# Designing an antibody Fv against Maritimibacter acetolactate synthase

Target (residues unprefixed): MRRHIYFTTTEGYAGLIRPLDHARRMGFDLISVAAHQHGEGLDVTLTLAGLTDGAVATLAARIDGGLGCAITAPSEVAA

Starting Fv (heavy chain H: and light chain L:, each numbered sequentially): VH: EVQLVESGGGLIQPGGSLRLSCAASGFTFSSYRMSWVRQAPGKGLEWVSVILNSGYTFYADSVKGRFTISRDNSKNTLYLQMSSLRAEDTAVYYCARILFTYLEYWGQGTMVTVSS VL: DIQMTQSPFTLSASVGDRVTITCRASQSGSKYLNWYQQKPGKAPKLLIYATSKLQSGVPSRFSGSESGTDFTLTISSLQPEDFATYYCQQHSMGIYTFGQGTKVEIK

All structures and effects below are a model's unverified predictions, not measurements.

## Variant 1

Should I expect H:S31->P / H:N53->R / H:Y56->S to change predicted binding?

Result: Yes, for the better, and this becomes the running best. In CDR-H1, H:P31 rests against H38, which serine only grazed. In CDR-H2, H:R53 trades asparagine's hydrogen bond with D43 for one with H36. H:S56 gives up tyrosine's packing on A73 and E76 but hydrogen-bonds to Y6 and E76. Any of the three could contribute.

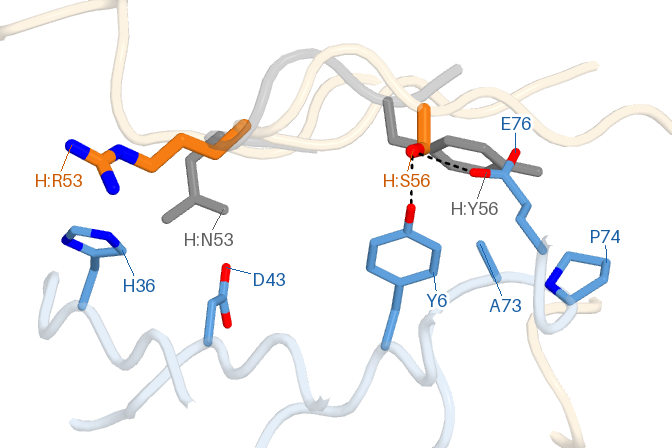
H:Y56->S and H:N53->R near Y6, H36, D43 and E76, with old side chains gray, new ones orange and target residues blue. Only one of the repeated predictions is pictured each time, with dashes for its possible hydrogen bonds; the discussion ignores those that don't recur across predictions.

## Variant 2

Is H:F58->W / L:Y32->F predicted to be affinity-enhancing, affinity-reducing or affinity-neutral?

Result: Affinity-reducing. The larger ring at H:58 in CDR-H2 still packs only on P74. In CDR-L1, L:F32 stays against G68 but lacks the hydroxyl that bonded to its backbone, a loss that seems uncompensated here.

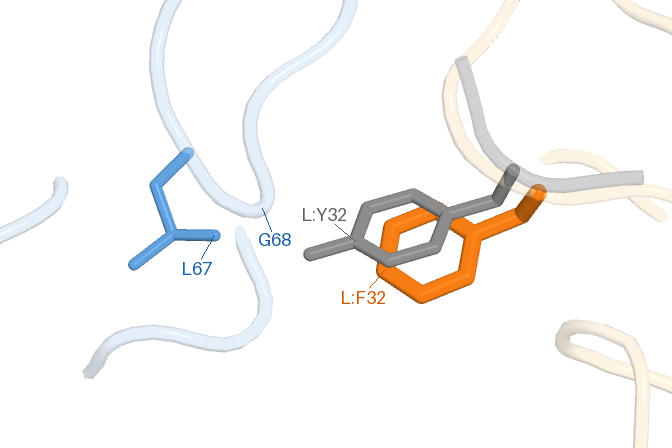
L:Y32->F beside L67 and G68.

## Variant 3

How would you describe the predicted impact of H:L52->D / H:F58->W / L:Y32->F?

Result: Strongly negative. This adds one CDR-H2 substitution to variant 2. Leucine lay against Y6, T72 and A73, whereas aspartate only brushes Y6. Losing that packing probably hurts in this setting, even though L:F32 extends to C69 and A70.

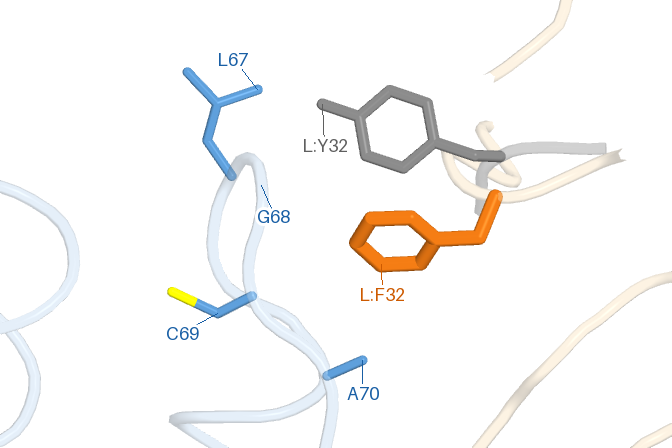
L:Y32->F beside G68, C69 and A70.

## Variant 4

Should I expect L:Y32->F / L:H91->M to alter modelled binding?

Result: Yes, for the worse. Hydrogen bonds to the target loop's backbone disappear, at G68 for L:32 and at I71 for L:91 in CDR-L3. Methionine packs on A70 and T72, but nonpolar contact apparently cannot make up the difference.

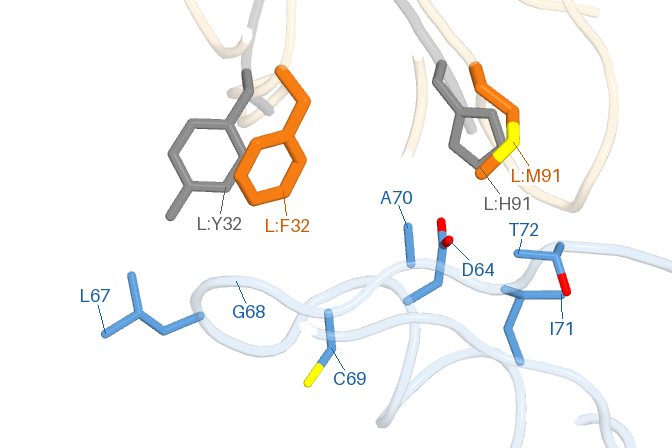
L:Y32->F and L:H91->M along the loop containing G68, A70, I71 and T72.

## Variant 5

Categorise the predicted effect of H:R53->S / H:F100->T / L:Y32->V on affinity.

Result: Sharply affinity-reducing, with no reliable placement of the Fv. In the running best, H:F100 of CDR-H3 covers T8, T10, G68 and C69, H:R53 holds H36, and L:Y32 bonds to G68. Shrinking all three plausibly removes too much contact surface.

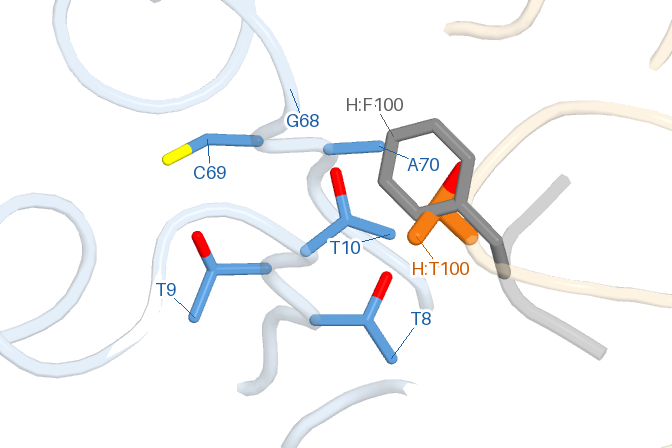
H:F100->T with T8, T10, G68 and C69.

## Variant 6

What is the likely impact of H:P31->S / H:F100->L / L:G94->A on binding?

Result: Negative, the model predicts. H:L100 keeps T8 and reaches G41 but leaves T10, G68 and C69. H:S31 replaces packing on H38 with a backbone hydrogen bond. L:A94 in CDR-L3 retains its backbone bond to I71 and adds T72 and A73. The lost aromatic coverage may outweigh these additions.

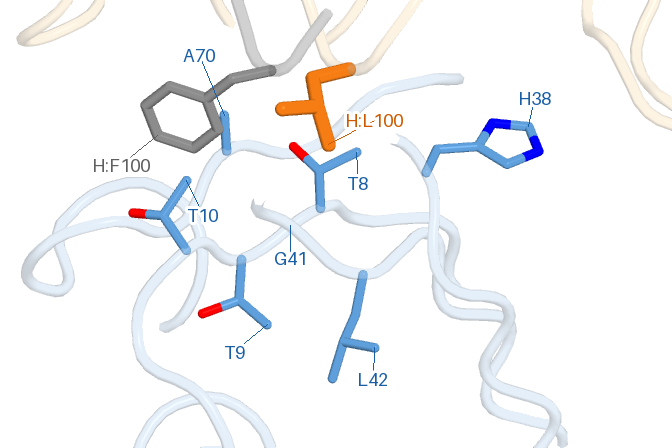
H:F100->L near T8, T10 and G41.

## Variant 7

Should I expect H:I98->Y / H:F100->W / L:S92->K to leave predicted binding intact?

Result: No, it worsens. H:W100 covers T8, T10 and G68 but misses C69. H:Y98 merely grazes H38, where isoleucine had no steady contact. L:K92 loses serine's hydrogen bond to D64 and forms no salt bridge, despite the opposite charges.

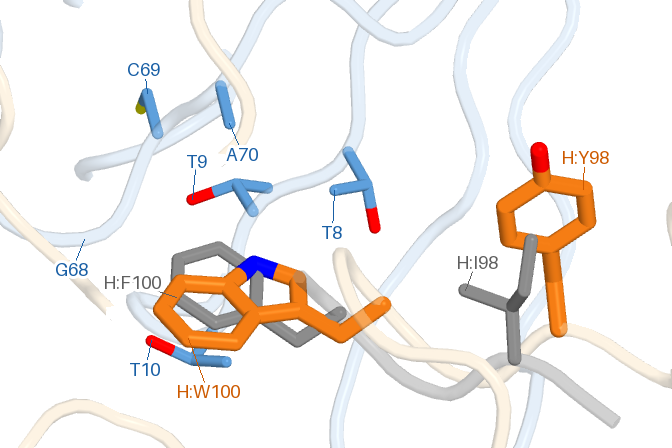
H:F100->W and H:I98->Y with T8, T10, G68 and C69.

## Variant 8

Which affinity category do the predictions give H:P31->S / H:R53->N / H:F100->L?

Result: Strongly affinity-reducing, and the model cannot settle on a complex. Variant 6 kept a pose with the same H:31 and H:100 substitutions. That suggests H:R53's grip on H36 matters, although variant 6 also carried L:A94.

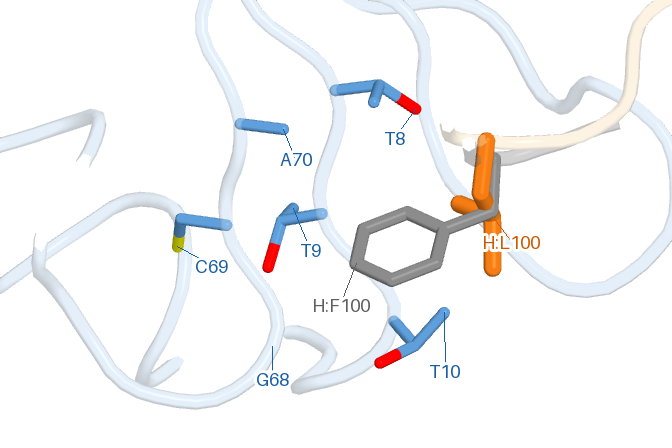
H:F100->L with T8, T10, C69 and A70.

## Variant 9

How would you describe the modelled impact of H:L52->R / H:F58->H / H:F100->Y?

Result: Very negative, with no trustworthy pose. The nonpolar side chains that met Y6, P74 and the T8 patch all become more polar. Burying polar groups without partners could be costly, but no single substitution can be blamed.

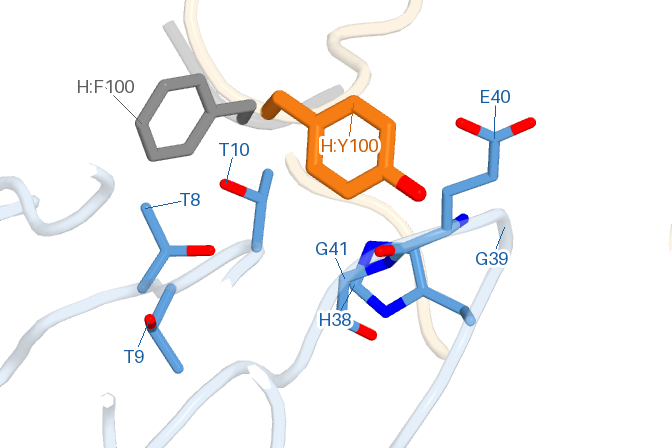
H:F100->Y, overlaid on the earlier design's pose, near T8, T10 and G39.

## Variant 10

Should I expect H:R53->G / H:F100->R / L:G94->A to shift predicted binding?

Result: Yes, much for the worse, and the Fv's position becomes uncertain. Glycine has no side chain to offer H36, and arginine brings a charge to the uncharged patch that H:F100 covered. Both are plausible liabilities.

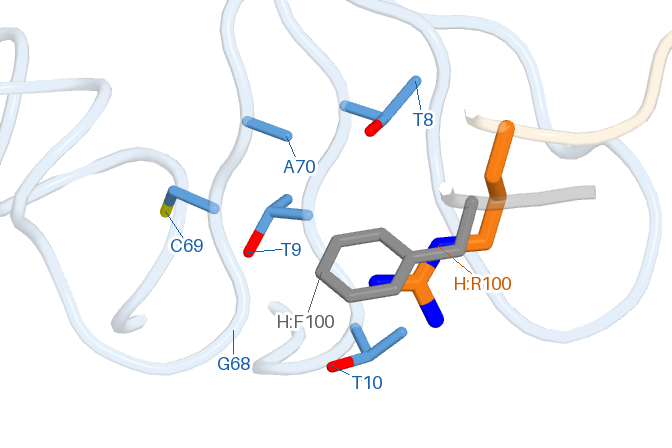
H:F100->R with T8, T10, G68 and C69.

## Variant 11

Categorise H:S56->L / H:F58->W / L:Y32->F by predicted affinity.

Result: Affinity-enhancing, and all three substitutions enter the running best. H:L56 exchanges serine's hydrogen bonds for packing on Y6 and A78. H:W58 reaches V77 as well as P74, and L:F32 moves from G68 to G65.

Only H:L56 separates this from variant 2, so leucine makes the difference here, perhaps by forming a hydrophobic patch with tryptophan against the target's C-terminal end.

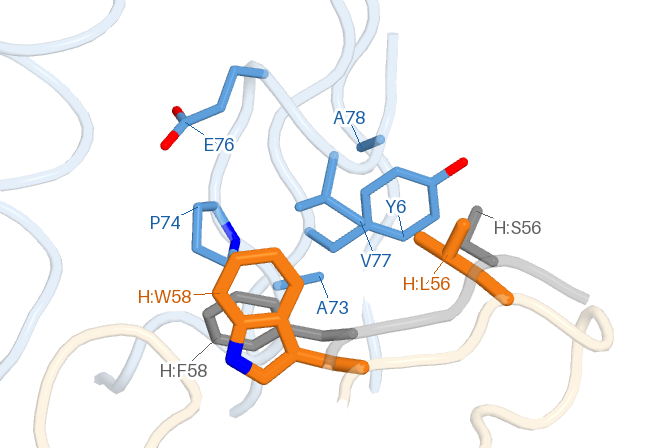
H:S56->L and H:F58->W beside Y6, P74, V77 and A78.

## Variant 12

What impact is H:L52->D / L:T51->I expected to have on binding?

Result: Strongly positive, most likely, and this is the new running best. The contacts do not explain it: H:D52 only skims Y6, and L:51 in CDR-L2 has no steady contact before or after.

The same aspartate hurt in variant 3, but by now H:L52 has already left T72 and A73, so there may be less to lose. Neither substitution can be credited alone.

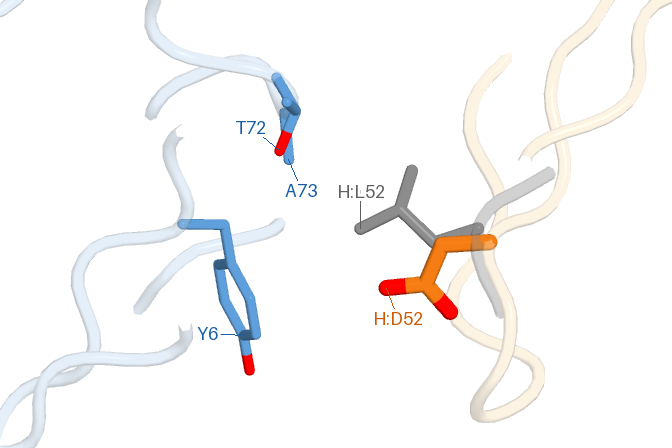
H:L52->D near Y6, T72 and A73.

## Variant 13

Should I expect H:R53->L / L:S92->H to preserve modelled binding?

Result: No, it falls steeply, leaving no dependable pose. H:R53 packed on H36, while L:S92 hardly reached D64. The arginine seems the likelier loss, as leucine has neither its reach nor its polar tip.

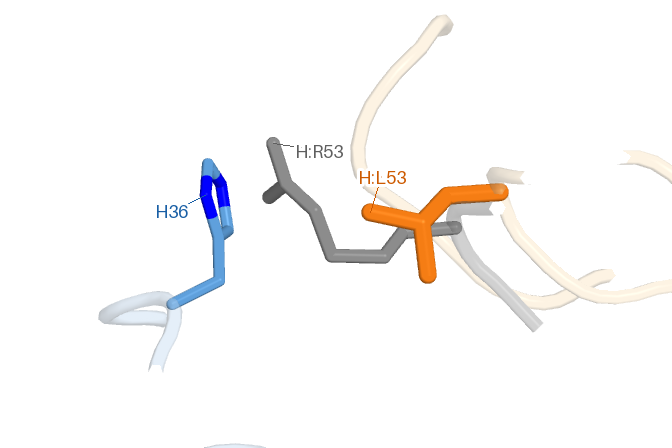
H:R53->L beside H36.

## Variant 14

Is H:F100->L / L:K31->H / L:F32->K computed to enhance affinity, reduce it or be neutral?

Result: To reduce it. L:K32 gains a salt bridge and a backbone hydrogen bond with D64, but both light-chain positions let go of G65. H:L100 keeps T8 and T10 and touches E40, while losing T9, C69 and A70. The new charge pair apparently cannot repay the lost packing.

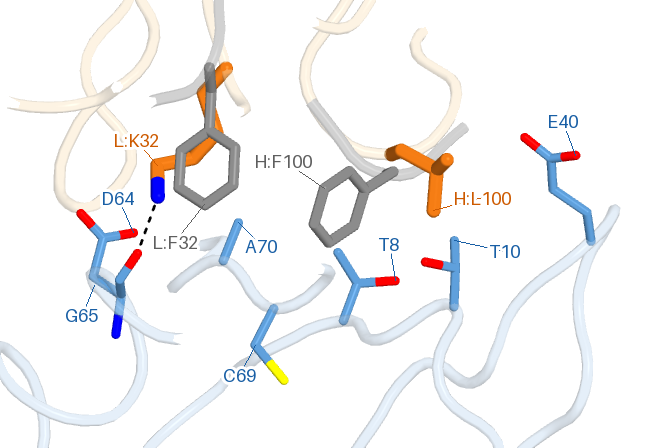
H:F100->L and L:F32->K near T8, T10, E40, D64 and A70.

## Variant 15

How would you describe the predicted impact of H:L56->V / H:I98->Y / L:K31->R?

Result: Heavily negative. The shorter H:V56 keeps Y6 but misses V77. L:R31 leaves G65 and just brushes L67, and H:Y98 loses isoleucine's faint touch on H38. H:R33 also loses its hydrogen bond to T8, so several small losses may add up.

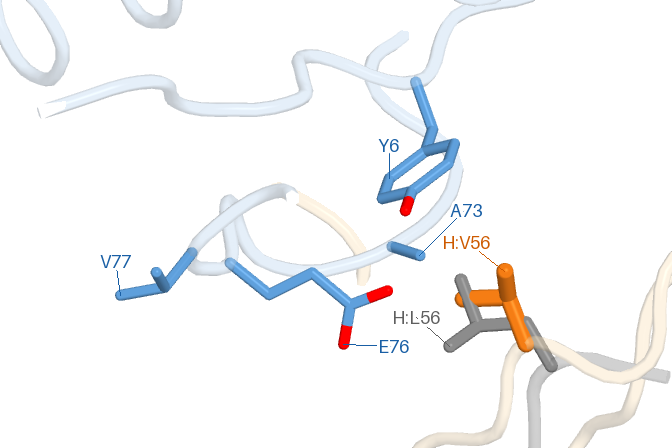
H:L56->V with Y6 and V77.

## Variant 16

Should I expect H:R53->G / L:F32->Y / L:G94->A to change computed binding?

Result: Yes, greatly for the worse. L:Y32 trades packing on G65 and A70 for backbone hydrogen bonds to G66 and C69. L:A94 packs on I71, A73 and P74 but loses the backbone bond to I71. H:G53 abandons H36, and H:R33 loses T8. New contacts on the loop seem unable to offset a weaker hold on the strands.

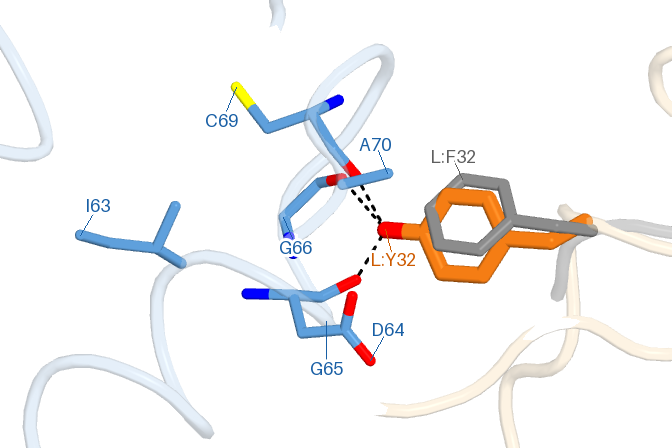
L:F32->Y near G65, G66, C69 and A70.

## Variant 17

Categorise the predicted affinity change from H:R33->K / H:L56->K / L:G94->N.

Result: Severely affinity-reducing, with no convincing complex. H:R33 in CDR-H1 pairs with D43, hydrogen-bonds to T8 and packs on T72. Lysine keeps the charge but may not serve all three. H:K56 puts a charge where leucine met Y6 and V77, and L:N94 may disturb the backbone bond to I71.

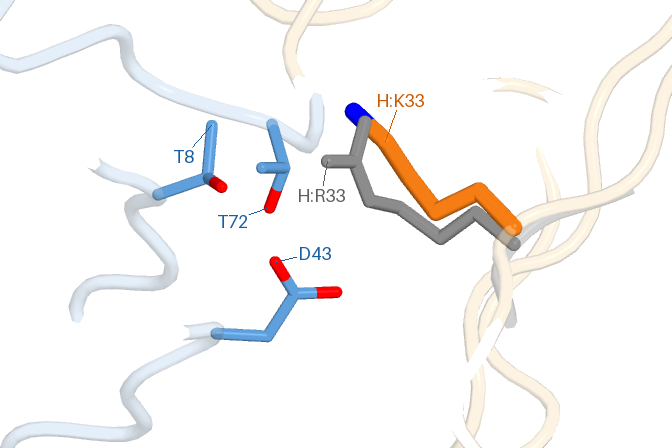
H:R33->K, overlaid on the earlier design's pose, with T8, D43 and T72.

## Variant 18

What is the modelled impact of H:R33->N / H:W58->I / H:F100->M?

Result: Very negative, most likely, and the binding mode is unresolved. Asparagine cannot form the D43 salt bridge. The broad rings at H:58, which spanned T72, A73, P74 and V77, and at H:100 also go, probably removing too much support together.

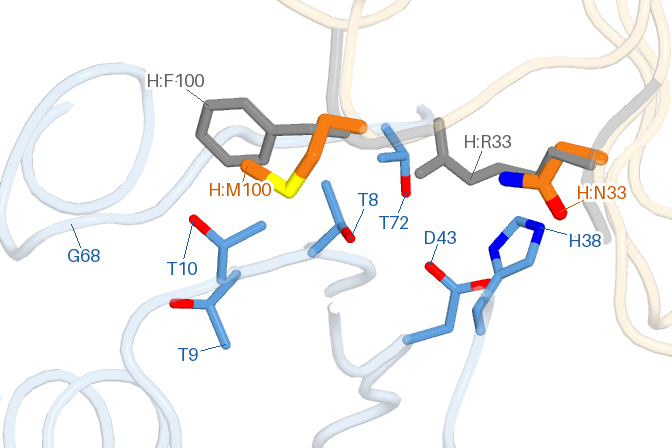
H:F100->M and H:R33->N with T8, T10, D43 and T72.

## What this target wants

The overall best is variant 12, which carries the substitutions of variants 1 and 11 plus its own. It is predicted to bind far better than the start, with a confidently modelled interface.

Its sequence: VH: EVQLVESGGGLIQPGGSLRLSCAASGFTFSPYRMSWVRQAPGKGLEWVSVIDRSGLTWYADSVKGRFTISRDNSKNTLYLQMSSLRAEDTAVYYCARILFTYLEYWGQGTMVTVSS VL: DIQMTQSPFTLSASVGDRVTITCRASQSGSKFLNWYQQKPGKAPKLLIYAISKLQSGVPSRFSGSESGTDFTLTISSLQPEDFATYYCQQHSMGIYTFGQGTKVEIK

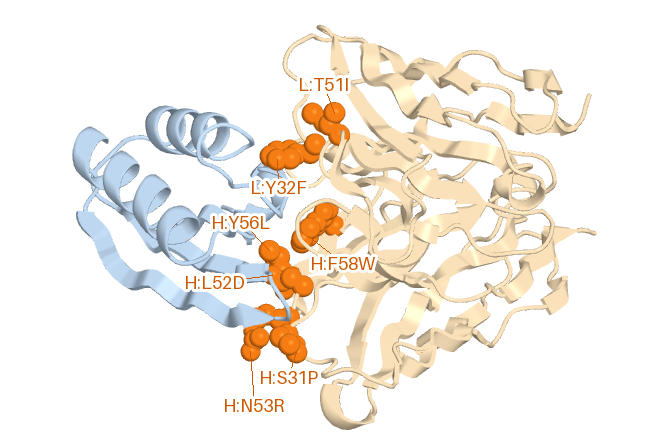
The final complex, with the target pale blue, the binder pale orange and side chains that differ from the start as orange spheres.

On the target's strands, the predictions favor arginine at H:33 for D43 and T8, arginine at H:53 for H36, and phenylalanine at H:100 spanning T8, T9, T10, C69 and A70. Every variant replacing one of these fares worse, though always with other substitutions present.

Around Y6, P74 and V77, they favor hydrophobic bulk from H:L56 together with H:W58. Along the target loop, they favor keeping L:H91 and L:G94 bonded to the I71 backbone, L:M93 against A60, D64 and I71, and L:K31 and L:F32 on G65. H:P31 supplies packing on H38. H:D52 with L:I51 is favored in this background, for reasons the contacts leave open.

The predictions argue against shortening the two arginines, exchanging the H:100 ring, or giving up established packing for an extra hydrogen bond or salt bridge.